# A minibinder against Ostreococcus glutathione peroxidase

The target was a glutathione peroxidase from the alga Ostreococcus, a member of a family of peroxide-reducing enzymes. Its binding site consisted almost entirely of loops and mixed hydrophobic, polar and positively charged residues.

Target sequence: MGASHSAPTPDVDDVQSLDQLPSARTATGEDFDFKSTRNKVTLVVNVASACGLTTKNYADFASLQDRFGDDLVILAFPCNQFLFQESGSSKSICAFAQKRGFKGTVFEKCKVNGKAASHVFRWLKRAQRVRRVQWNFGKFLVDRKGRVRGYFSPHTRPMEFEDAIKALLDEPVDADAS

Starting binder, 63 residues: VTDEEQENYETASKYLAIYYAETGDPELAIARLEEDVKSGKIKASDRDVKEVVYWFRLDAKAR

The binder's helices 1 and 3 faced the target's A50 to L53, Q81 to Q85, N113 to K115, R131 to N136 and S153 to H155. All structures and binding effects were computed predictions, not measurements. Each mutant was compared with the parent, the best design up to that point.

## The chain ends and the G52 loop

The edit A to L at position 62, in helix 3, was predicted to impair binding. Alanine had rested on the target's G52, and leucine also reached L53. However, binder R63 left G52 and binder D3 lost its salt bridge to K115, so the extra bulk may have shifted the binder.

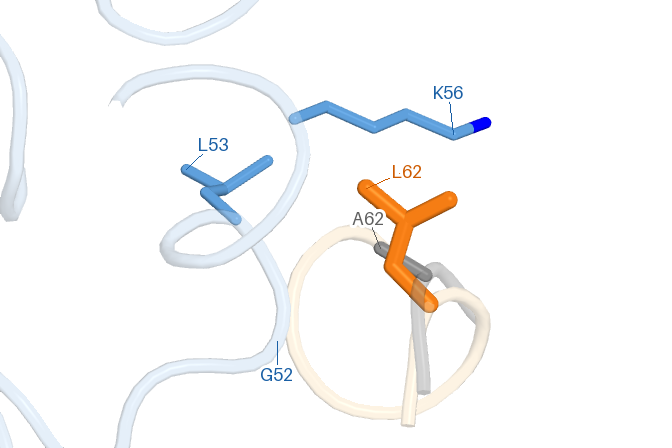
A to L at position 62 beside G52, L53 and K56, with the old side chain gray, the new one orange and target residues blue. In every panel, a dashed line is a polar contact in that particular model; the text goes by what most predictions agree on, which may be fewer bonds.

Predicted affinity decreased with V to F at position 1 and R to A at position 63. Phenylalanine added the target's R132 to valine's contact with R131. At the other end, alanine lost arginine's hydrogen bond to the target's A50 backbone and only grazed G52. Neither edit was tested alone.

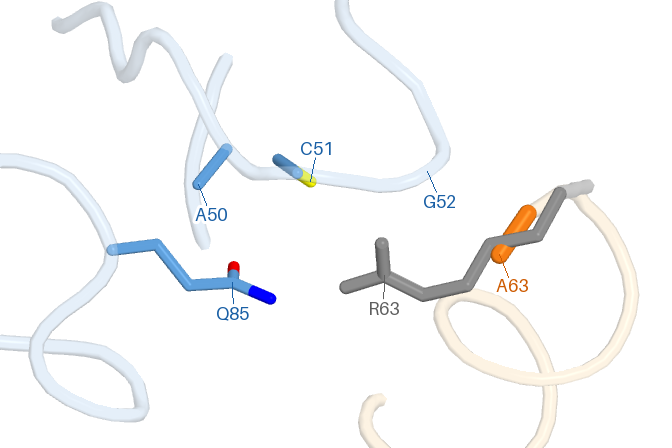
R to A at position 63, near the target's A50, G52 and Q85.

With D to N at position 59, the mutant was expected to be a far weaker binder. This helix 3 aspartate had hydrogen-bonded to the target's G52 backbone, Q85 and W135. Asparagine is similar in size but uncharged, and replaces an accepting oxygen with a donor group, which probably suited that network poorly. The mutant could not be placed reliably on the target.

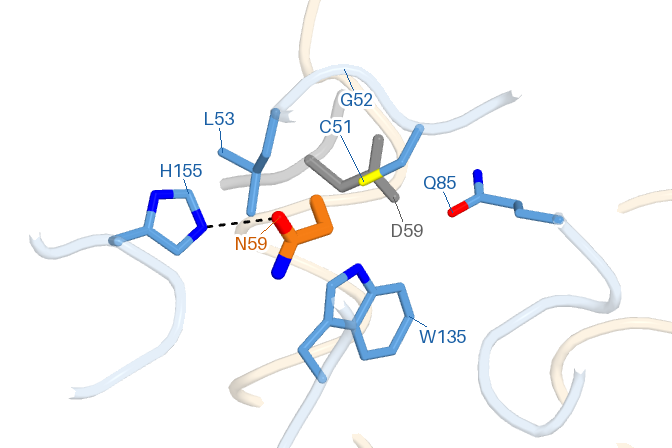
D to N at position 59, among the target's G52, Q85 and W135.

The edit A to T at position 62 lowered predicted affinity. Threonine traded alanine's packing on the target's G52 for a hydrogen bond to its backbone. Since leucine had also fared worse, the position seemed to favor a small side chain.

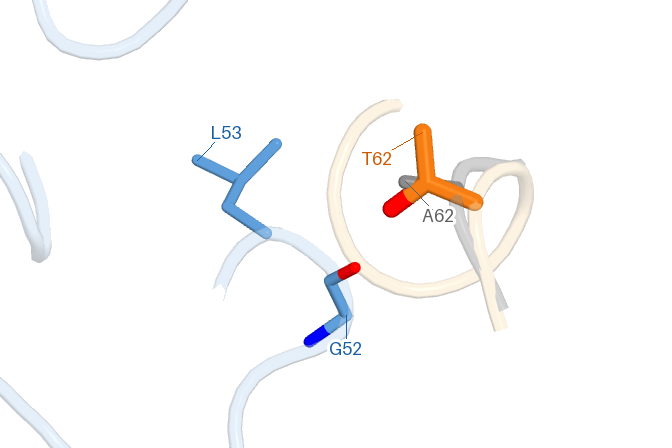
A to T at position 62, beside the target's G52 and L53.

## Helix 3 along the W135 loop

Changing W to H at position 55 was predicted to impair binding. Histidine kept tryptophan's contacts with the target's Q134, W135 and P154 but lost S153 and H155, and binder L58 left L53. A smaller, more polar ring probably covered this patch less well.

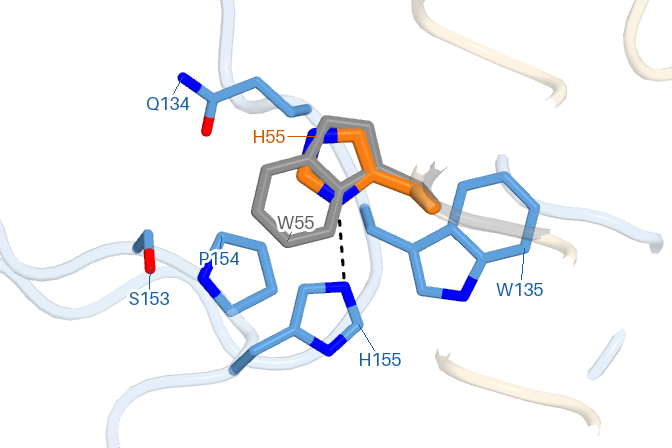
W to H at position 55, with the target's Q134, W135 and S153 to H155.

Predicted affinity was essentially unchanged by E to D at position 51. Glutamate had formed salt bridges with the target's R131 and R132, whereas the shorter aspartate only brushed R132. Negative charge near these arginines may have mattered more than direct pairing.

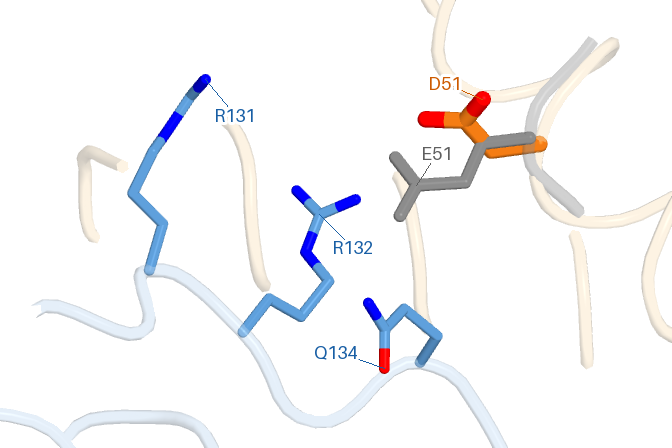
E to D at position 51, near the target's R131, R132 and Q134.

The mutant with D to S at position 59 was expected to bind more weakly, and its placement on the target was too uncertain to describe. Serine, short and neutral, presumably could not replace the carboxylate's hydrogen bonds.

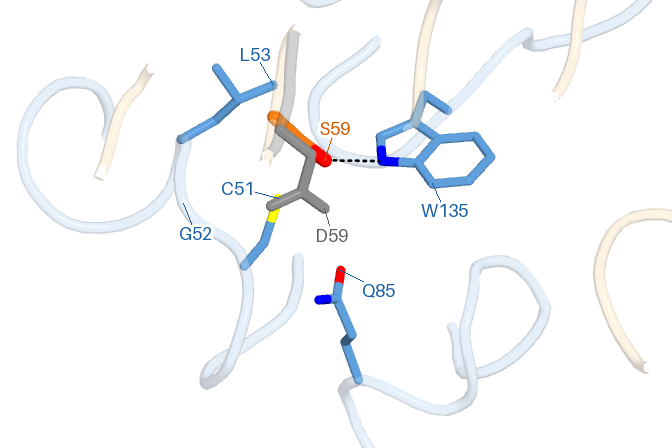
D to S at position 59, near the target's G52, Q85 and W135.

## Helices 1 and 3 around R132 and Q134

In helix 1, Y to M at position 9 was predicted to improve binding. Methionine still lay against the target's R132 but lacked tyrosine's hydrogen bond to the Q134 backbone. Binder Q6 and D48 lost polar links to R132, while binder Q6, E51 and L58 gained packing on G114, R132 and P154, respectively. The flexible side chain may have let the helices settle better. This mutant became the parent.

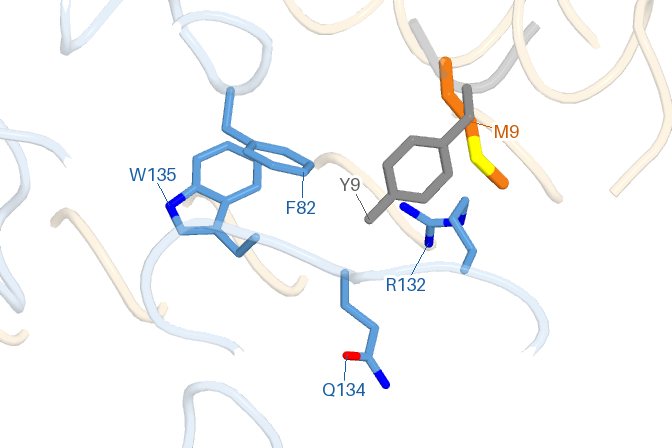
Y to M at position 9, beside the target's R132, Q134 and W135.

Predicted affinity increased with W to F at position 55 and R to Q at position 63. Phenylalanine lost the target's H155 but held Q134, W135 and P154, offering a compact ring without histidine's polarity. Glutamine preserved arginine's contacts with A50 and G52. Binder D48 gained a salt bridge to R131 as binder E5 lost one. Both edits were carried forward, their separate effects unknown.

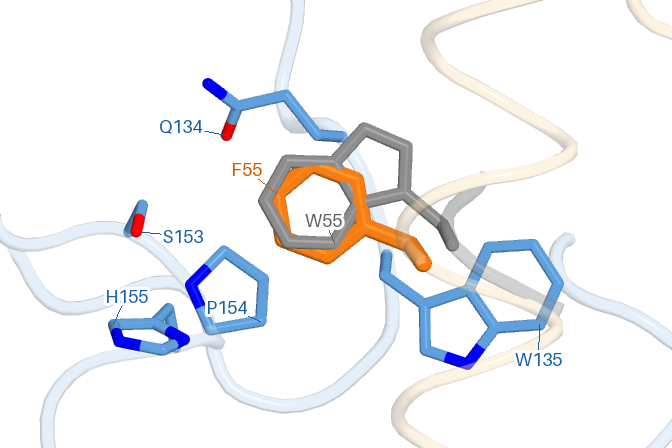
W to F at position 55, with the target's Q134, W135, P154 and H155.

The edit E to Q at position 10 gave a weaker predicted binder. Glutamate had hydrogen-bonded to the target's Q81, but glutamine made only glancing contact with Q81 and N113. The charged group was probably the better acceptor, and a new salt bridge from binder E51 to R131 did not compensate.

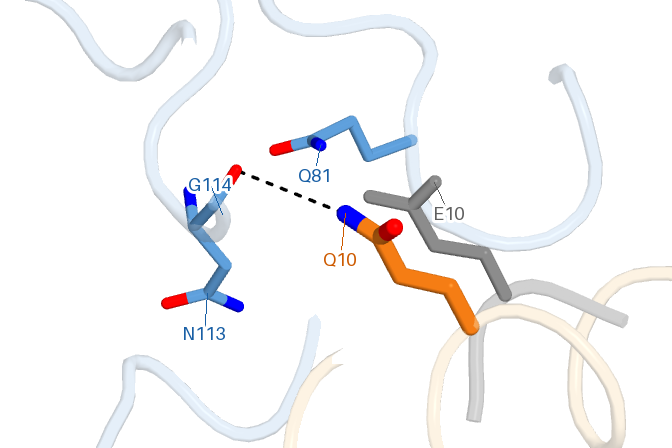
E to Q at position 10, near the target's Q81, N113 and G114.

Replacing E with H at position 51 was predicted to impair binding severely. Histidine still lay against the target's Q134 and added a hydrogen bond to its backbone, but the salt bridge to R132 disappeared, as did binder D48's to R131. Alongside the tolerated aspartate, this suggested a need for negative charge.

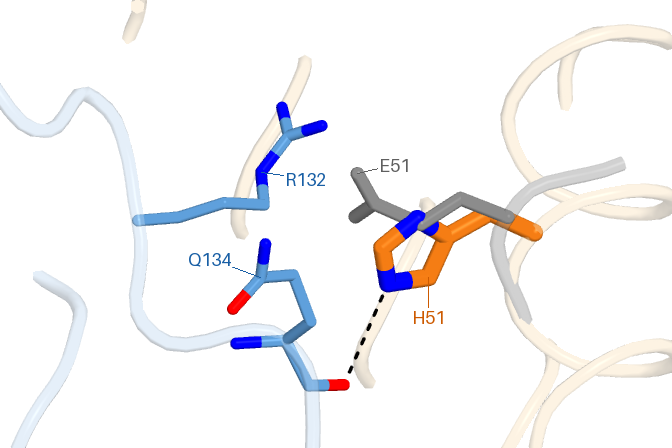
E to H at position 51, beside the target's R132 and Q134.

## The L83 loop and the surrounding site

Together, S to G at position 13 and F to W at position 55 decreased predicted affinity. Glycine, like serine, scarcely reached the target's L83. Tryptophan regained H155, but binder F56 left W135 and binder E51 left Q134. Either glycine's tendency to loosen helices or the larger ring could have been responsible.

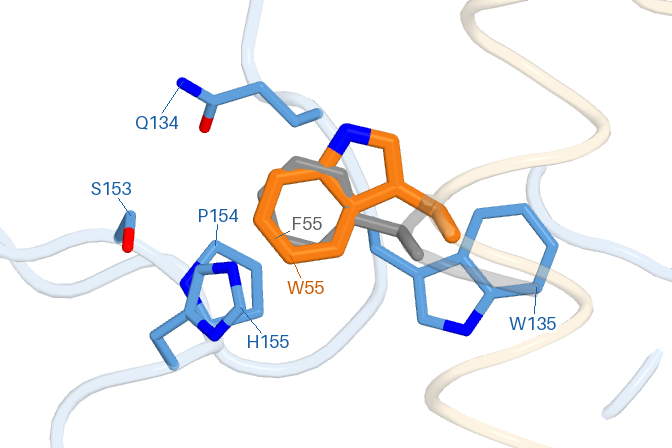
F to W at position 55, with the target's Q134, W135, P154 and H155.

With S to H at position 13, the mutant was expected to be a much stronger binder. Where serine had only skimmed the target's L83, histidine hydrogen-bonded to its backbone and nestled against F82 and W135. Binder L16 also gained contact with L83. A ring capable of both packing and hydrogen bonding apparently filled an unused space. This mutant became the parent.

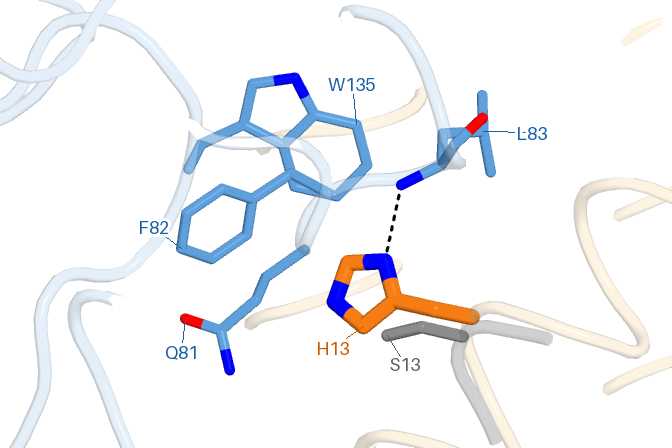
S to H at position 13, among the target's F82, L83 and W135.

Predicted affinity fell sharply with D to P at position 59. Proline lay against the target's G52 and L53, losing all of aspartate's hydrogen bonds and its packing on C51 and W135. It may also have distorted helix 3, although the missing carboxylate was the feature shared with asparagine and serine.

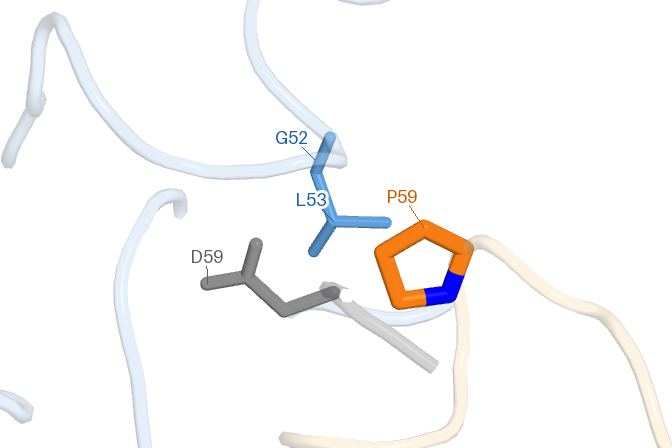
D to P at position 59 beside the target's G52 and L53, with the old binder laid onto the new pose.

The edits Q to M at position 6 and L to Y at position 16 were predicted to impair binding greatly. Methionine kept the target's N113 and G114 and added R132, while tyrosine stayed on L83. However, binder A17 and F56 both left L83, and binder D3 lost its salt bridge to K115. Tyrosine may have crowded its neighbors, but neither edit was isolated.

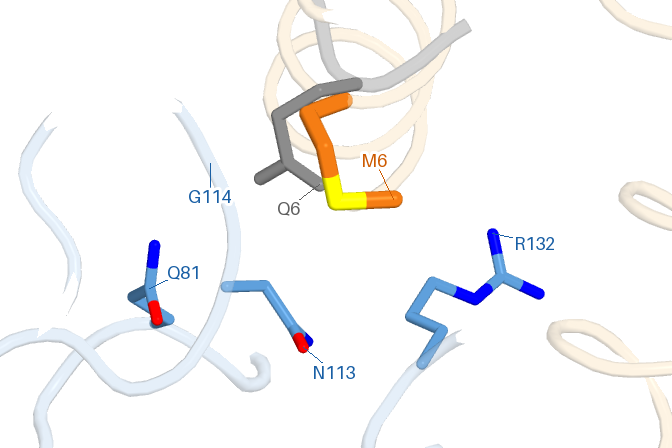
Q to M at position 6, near the target's N113, G114 and R132.

Combining V to I at position 52 with Q to R at position 63 left predicted affinity about the same, so the parent was retained. Isoleucine, like valine, hardly met the target's W135, and arginine reproduced glutamine's contacts with A50 and G52.

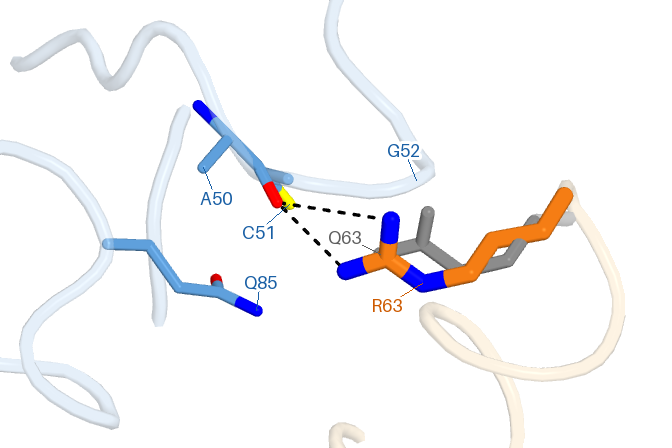
Q to R at position 63, near the target's A50, G52 and Q85.

## The whole interface

The best design carried Y to M at position 9, S to H at position 13, W to F at position 55 and R to Q at position 63. Its interface was modelled with confidence, and it was predicted to bind far better than the starting design.

Final binder: VTDEEQENMETAHKYLAIYYAETGDPELAIARLEEDVKSGKIKASDRDVKEVVYFFRLDAKAQ

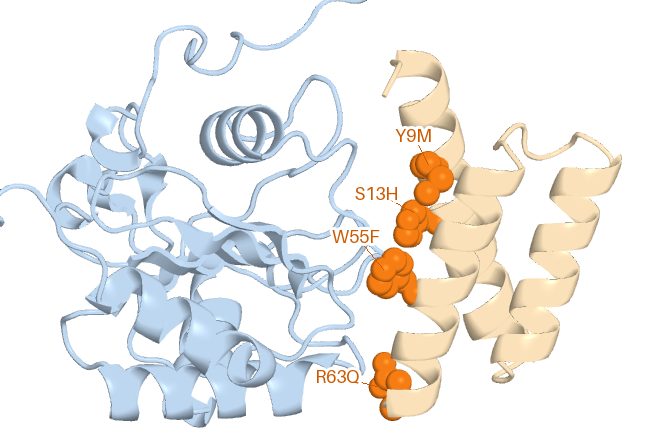
The final complex, with the target pale blue, the binder pale orange and side chains that differ from the start as orange spheres.

The predictions favored an interface centered on the target's W135. Binder position 59 needed aspartate, hydrogen-bonding to G52, Q85 and W135, while histidine at position 13 joined the F82 and L83 loop to W135. Position 55 suited a hydrophobic aromatic ring, possibly phenylalanine over tryptophan, though that comparison was never isolated.

Around this center, the predictions favored an acid at binder position 51 facing R131 and R132, glutamate at 10 facing Q81, and methionine over tyrosine at 9. Position 63 appeared to accept glutamine or arginine, both able to reach the A50 backbone. The changes to avoid were removing the acids at 10, 51 or 59, enlarging alanine 62, placing histidine at 55, and combining methionine at 6 with tyrosine at 16.